Mutational analysis of a minibinder against a Strongylidae SXP/RAL-2 family protein

The target was the SXP/RAL-2 family protein Ani s 5-like cation-binding domain-containing protein from Strongylidae.

Target sequence: MRAFIFATLLVALCYADDSSLFIDELEELVPSMQDKNELEGLEEDETMIRYDKKKKLDEILARQSEDIKKAYAMQVEREKLKHRENFEKKMVKATNPAVKEYLQQIEAINNDLSISEQSAKEKIKNVGLTTFPQV

Starting binder sequence: MTRGKRRRREELRRAIRPAMDPAIAFLRRQGDDERIRALVRAFNAGDLPLAALIVLQTMAMRVEDRKRRGQ

The two are predicted to dock like this:
Amino acid sequence: MRAFIFATLLVALCYADDSSLFIDELEELVPSMQDKNELEGLEEDETMIRYDKKKKLDEILARQSEDIKKAYAMQVEREKLKHRENFEKKMVKATNPAVKEYLQQIEAINNDLSISEQSAKEKIKNVGLTTFPQV
Amino acid sequence: MTRGKRRRREELRRAIRPAMDPAIAFLRRQGDDERIRALVRAFNAGDLPLAALIVLQTMAMRVEDRKRRGQ
Repeated sequence: MRAFIFATLLVALCYADDSSLFIDELEELVPSMQDKNELEGLEEDETMIRYDKKKKLDEILARQSEDIKKAYAMQVEREKLKHRENFEKKMVKATNPAVKEYLQQIEAINNDLSISEQSAKEKIKNVGLTTFPQV
Repeated sequence: MTRGKRRRREELRRAIRPAMDPAIAFLRRQGDDERIRALVRAFNAGDLPLAALIVLQTMAMRVEDRKRRGQ
């Protein structure tokens, strides 16, 4: 039965891994391979504080054409709406109060710009251990 | 779907798979055939967010069941 707890914690970690910085959305739009590579490295960096990632992302965005800036803004708004709709659907489908609380805590962690992805993953793991303890 | 989203989707699939058998075993002991069918259908159809949610709710049910039994 300890295998089920471990598998559940992995599901909790992977289920909660949605970044709110929208780096991939810009990476798909930029024409320069150098910019694509820089954005890929930024997305994959798990130790940089999210606020610093956002600053670097904004610097790259600022160098882009107005057409790319407009396309990015439209795509980000679409993704924010999709995320809100998905979160609301999860909250409706999550009938267990402990799972509802888990989802709300994960949403807060995913929106926290003061931490790195590494720290976010550790916080998410701890929320999972609290919500789904081995008893 | 972006490259990052595709990667995270595959990570989720790999995380759910080992939870399937123990989740089904628990649900079978509870007599919850409808939730078993929903879990299997969601996973096989690639609705991984739904499959993951069912796994998480199944574990929450297990925690509640163990508390009732004094474990």

All structures and outcomes were computed, and none was confirmed by experiment.

Carrying Glu11Tyr, the binder formed a weaker predicted interaction than the starting design, the initial incumbent. The mutation removed a negative charge near target Asp17 in the binder's first helix, but the tyrosine found no stable partner. The binder shifted, and its Ala15 lost packing against target Leu10 and Val11, which may have outweighed any relief of repulsion.

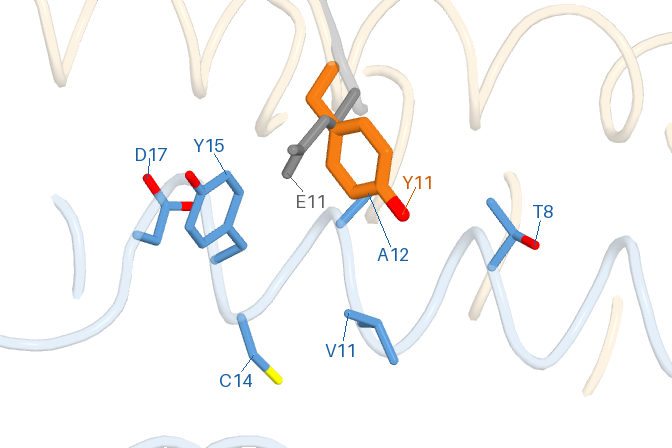
Glu11Tyr near target Cys14, Tyr15 and Asp17, with the old side chain gray, the new one orange and target residues blue. Here and below, any dashes link polar atoms that lie close in one sampled model; the description keeps to bonds found in a majority of the models.

With Asp21Pro, the target was predicted to be held about as tightly as by the incumbent, which was retained. Neither residue made a lasting target contact from this first-helix position, probably explaining the tolerance.

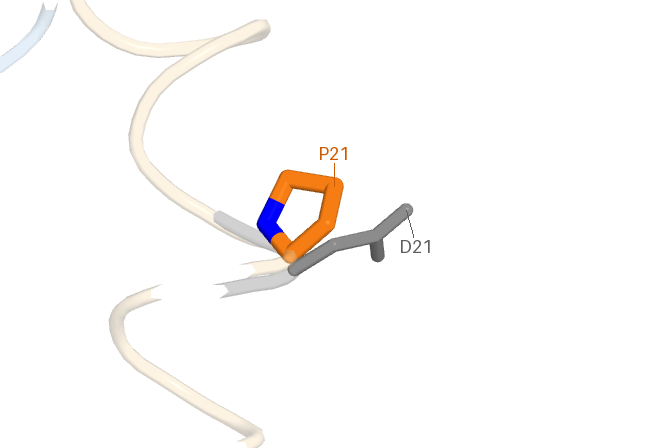
Asp21Pro, with no target residue close enough to be drawn.

Thr2Arg appeared to impair predicted binding. In the binder's N-terminal loop, threonine had hydrogen-bonded to target Asp24 and packed against Asp24 and Glu28, whereas arginine only grazed Glu28. Salt bridges from binder Lys5 to target Glu25 and binder Arg8 to target Glu43 also disappeared. Despite its complementary charge, the long side chain apparently fitted this acidic patch poorly.

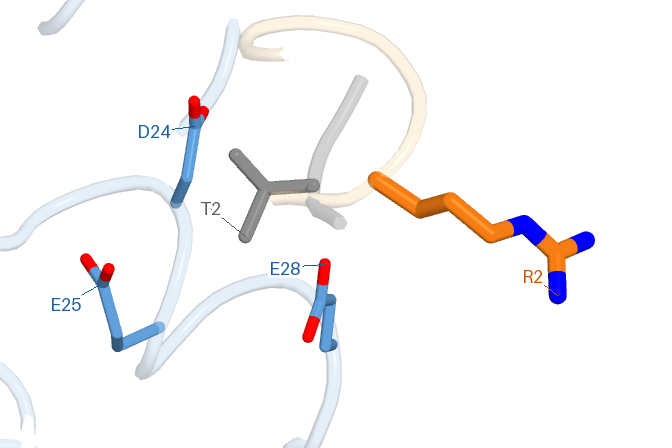
Thr2Arg beside target Asp24, Glu25 and Glu28.

The Arg3Leu variant formed a weaker modelled interaction than the incumbent. Arginine, at the start of the first helix, had rested against target Glu40, while leucine made no persistent contact. Binder Gly4 also lost its backbone hydrogen bond to target Asp24. A hydrophobic side chain probably had little to offer these acidic surroundings.

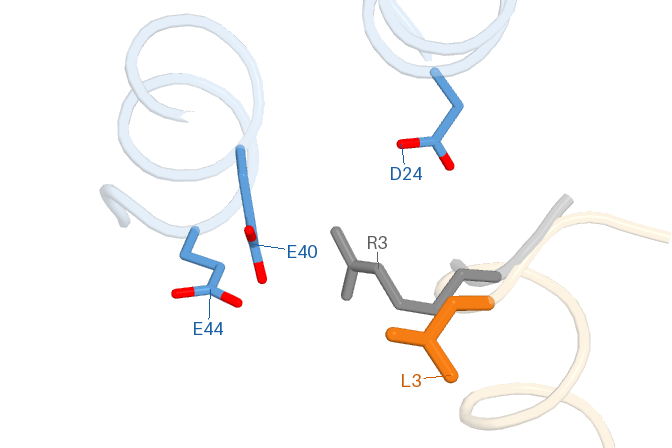
Arg3Leu near target Asp24, Glu40 and Glu44.

With Ala15Ile, the target was expected to be held more weakly. This first-helix alanine had packed against target Leu10, Val11 and Cys14. Isoleucine met Phe6 and Leu10 instead, and the binder moved, breaking its salt bridges to target Glu43 and Glu79. The branched side chain seemed too bulky for the original fit.

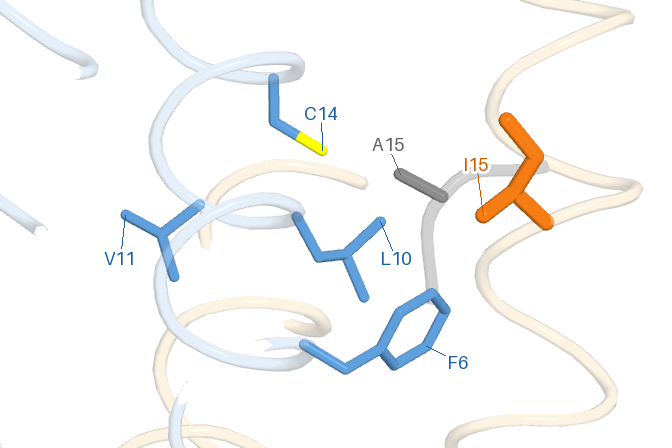
Ala15Ile among target Phe6, Leu10, Val11 and Cys14.

Pro49Asn appeared to have no appreciable effect on predicted binding and was not kept. In the binder's third helix, asparagine packed against target Tyr15, which proline had only brushed, and binder Arg7 gained a salt bridge to target Glu43. These added contacts brought no evident advantage.

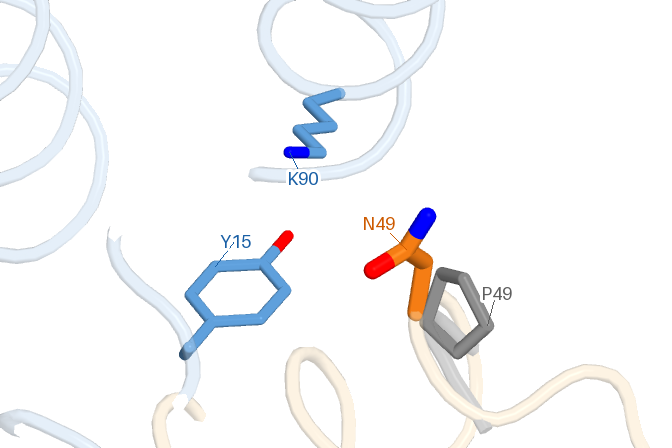
Pro49Asn near target Tyr15 and Lys90.

Carrying Leu12Ala, the binder made a weaker computed interaction than the incumbent. Leucine had packed from the first helix against target Cys14 and Tyr15, but alanine scarcely reached Cys14, and binder Ala15 lost contact with target Val11 and Cys14. New salt bridges from binder Arg7 and Arg8 evidently did not compensate for the missing hydrophobic packing.

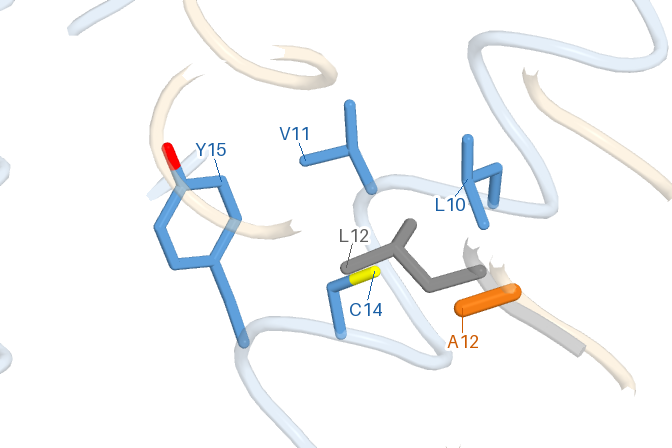
Leu12Ala beside target Leu10, Val11, Cys14 and Tyr15.

With Ala52Gln, the target was predicted to be held more tightly, and this variant became the incumbent. Alanine, in the third helix, had packed against target Tyr15. Glutamine packed against target Leu13 and hydrogen-bonded to both its backbone and target Lys90. The binder repositioned, its Leu12 exchanging target Cys14 and Tyr15 for Leu13. The longer, polar side chain plausibly helped by linking the target's hydrophobic N-terminal segment to the helix bearing Lys90.

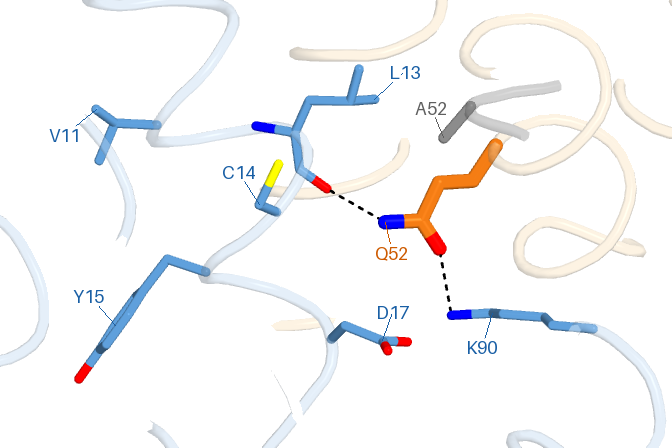
Ala52Gln among target Leu13, Cys14, Tyr15 and Lys90.

Thr2Arg, now combined with Gln52, appeared to weaken modelled binding. Threonine had lain against target Asp24, Glu25 and Glu28, but arginine gave up those contacts and approached the like charge of target Arg78. Binder Arg8 again lost its salt bridge to target Glu43. In both backgrounds, the compact residue seemed to seat the loop better.

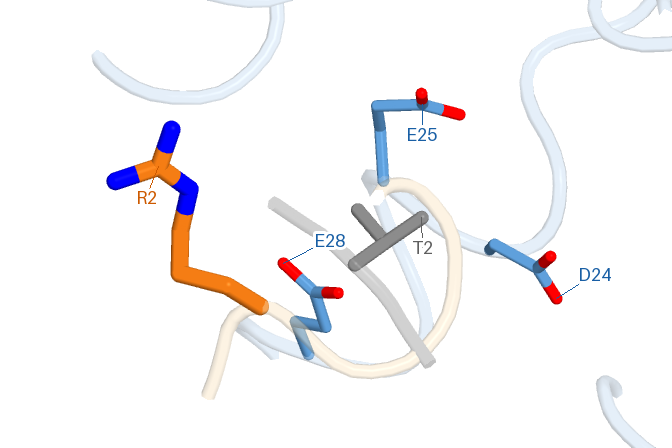
Thr2Arg in the Gln52 background, near target Asp24, Glu25 and Glu28.

Carrying Glu11Tyr alongside Gln52, the binder formed a weaker predicted interaction than the incumbent. Glutamate had no stable contact in this pose, whereas tyrosine packed against target Tyr15. However, target Leu13 lost its packing with binder Leu12 and Ala15 and its backbone hydrogen bond with binder Gln52. As before, the ring appeared to disturb neighboring contacts.

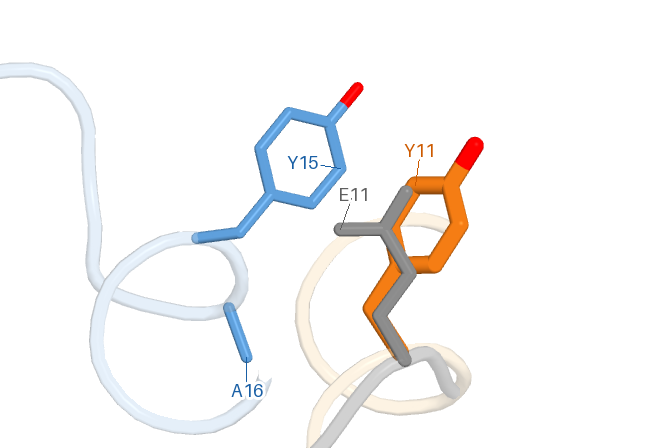
Glu11Tyr in the Gln52 background, beside target Tyr15 and Ala16.

With Ala19Gly, the target was expected to be held less tightly. Alanine had packed against target Ile5, while glycine made only glancing contact with target Leu9. Losing the methyl group probably cost hydrophobic contact, and glycine's flexibility may also have loosened the first helix.

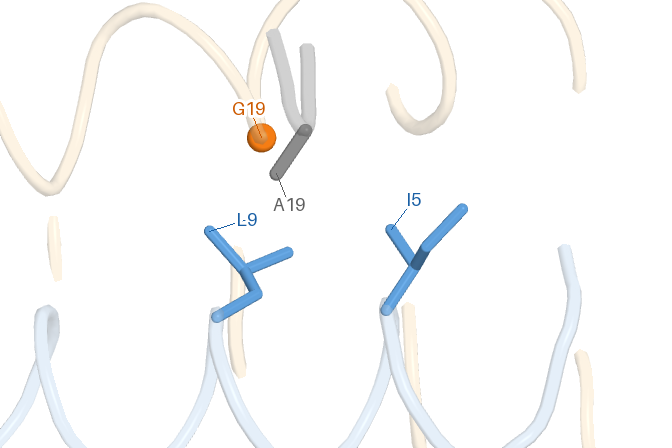
Ala19Gly near target Ile5 and Leu9.

Pro18Arg appeared to improve predicted binding and joined Gln52 in the incumbent. Both proline and arginine packed against target Leu9, so the local contacts did not explain the gain. Farther away, binder Pro49 began packing against target Asn86 and Lys90. Removing a proline may have relaxed the first helix, while arginine's aliphatic stem could still lie against the leucine.

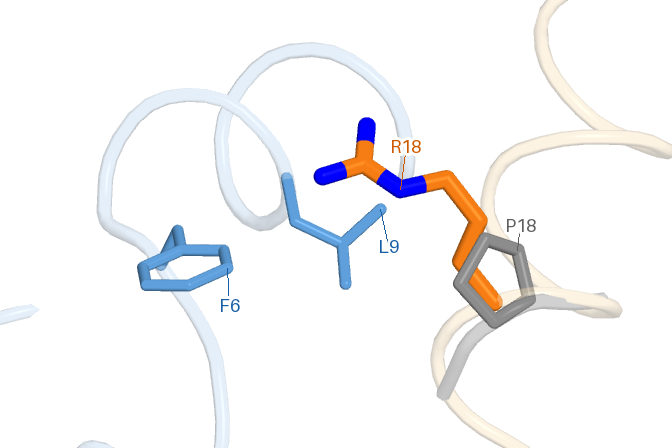
Pro18Arg beside target Phe6 and Leu9.

The Arg3Lys variant formed a computed interaction that roughly matched that of the incumbent, and it was not carried forward. Both residues hydrogen-bonded through their backbone to target Glu28. Unlike the earlier leucine, lysine preserved the positive charge, which presumably suited the acidic neighborhood.

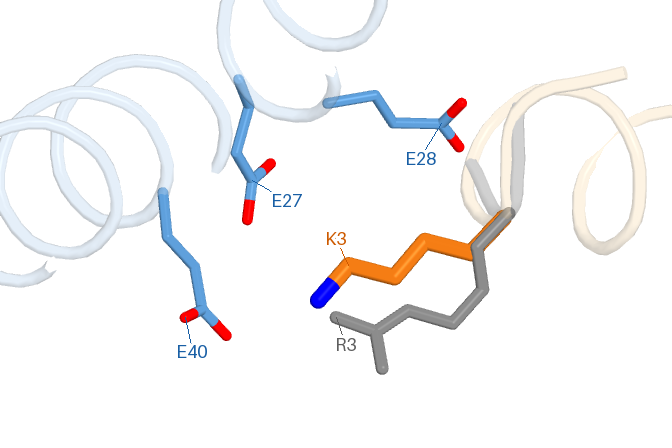
Arg3Lys near target Glu27, Glu28 and Glu40.

With Leu53Arg, the target was predicted to be held far more weakly. Leucine had packed from the third helix against target Lys90, Lys93 and Ala94. Arginine lost that packing and placed a positive charge near Lys93, while binder Arg3 lost its hydrogen bond to target Glu28. The site apparently needed a nonpolar group that could rest on the lysines' hydrocarbon stems without repelling their tips.

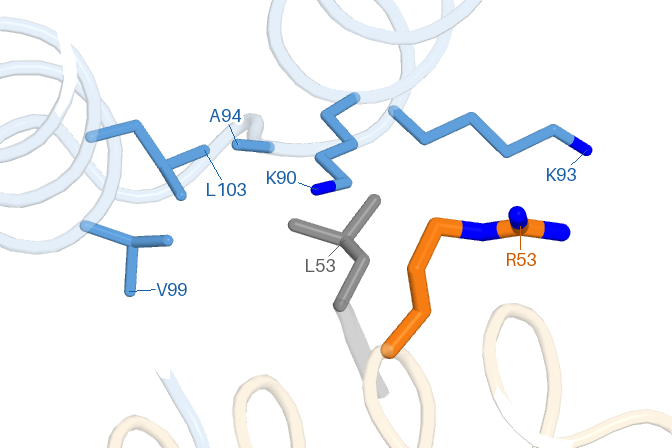
Leu53Arg among target Lys90, Lys93, Ala94 and Val99.

Gln57Arg appeared to impair modelled binding severely. One helical turn beyond binder Leu53, glutamine had packed against target Ala94 and Val99 and hydrogen-bonded to the Thr95 side chain and the backbone of Thr95 and Asn96. Arginine only skimmed this region and made none of those bonds. The target loop seemed to need the shorter, neutral amide, which can both donate and accept hydrogen bonds.

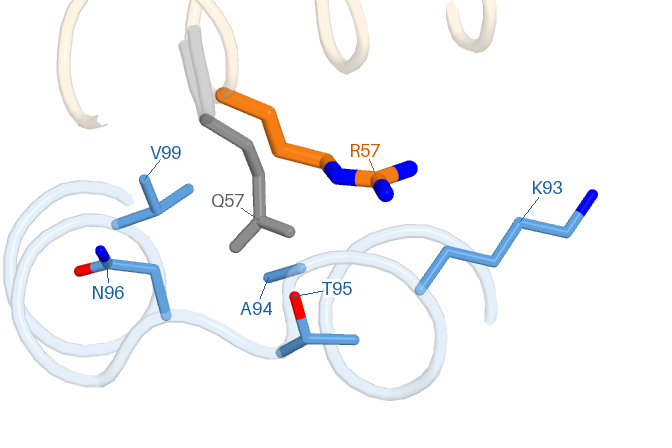
Gln57Arg beside target Ala94, Thr95, Asn96 and Val99.

Carrying Val63Met, the binder formed a weaker predicted interaction than the incumbent. Valine and methionine both packed from the third helix against target Phe132 and Pro133, leaving the loss unexplained by the contacts. The longer, more flexible methionine may simply have fitted less snugly.

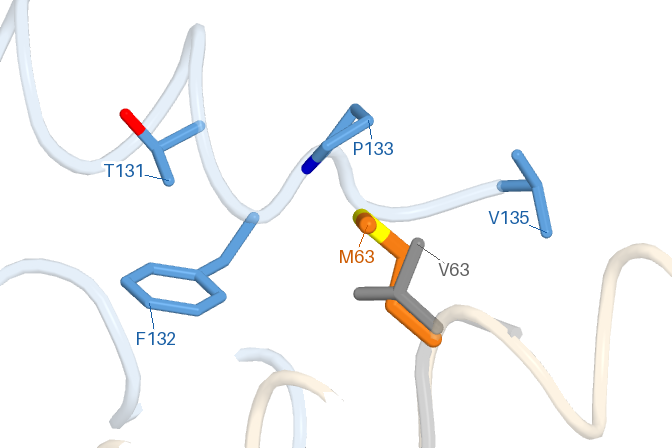
Val63Met near target Phe132, Pro133 and Val135.

The best design overall was Pro18Arg/Ala52Gln, which had a confidently modelled interface and was predicted to bind far better than the starting design.

Final binder sequence: MTRGKRRRREELRRAIRRAMDPAIAFLRRQGDDERIRALVRAFNAGDLPLAQLIVLQTMAMRVEDRKRRGQ

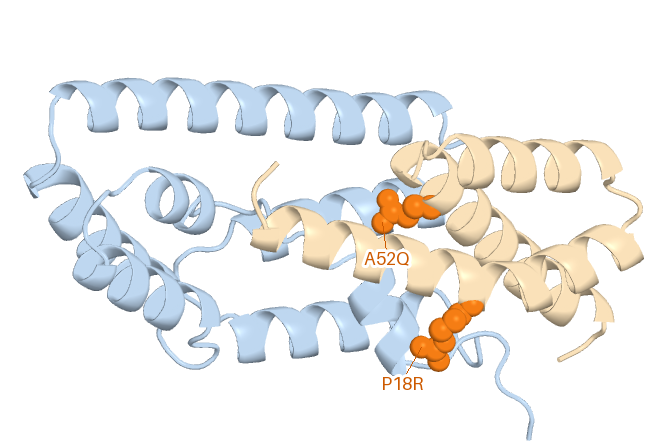
The final complex, with the target pale blue, the binder pale orange and the mutated Arg18 and Gln52 side chains as orange spheres.

In the binder's third helix, the predictions favored a hydrophobic Leu53 against target Lys90, Lys93 and Ala94, and the amide of Gln57 against the target loop from Ala94 to Asn96. Arginine at either position caused the largest predicted losses. They also favored Gln52, bridging target Leu13 and Lys90, and a compact Val63 against target Phe132 and Pro133. Binder Leu56 and Met59 added hydrophobic packing around target Phe132, although neither was varied.

Along the first helix, the predictions favored side chains sized to the target's hydrophobic N-terminal segment: leucine at binder position 12, alanine at 15 and 19, and arginine over proline at 18. Near the target's acidic residues, they favored a small polar threonine at binder position 2 and arginine or lysine at 3, with binder Lys5 and Arg8 forming salt bridges to target Glu25 and Glu43. Beyond arginine at 53 and 57, they argued against arginine at binder position 2, leucine at 3, added bulk at 11, 15 or 63, and smaller side chains at 12 or 19.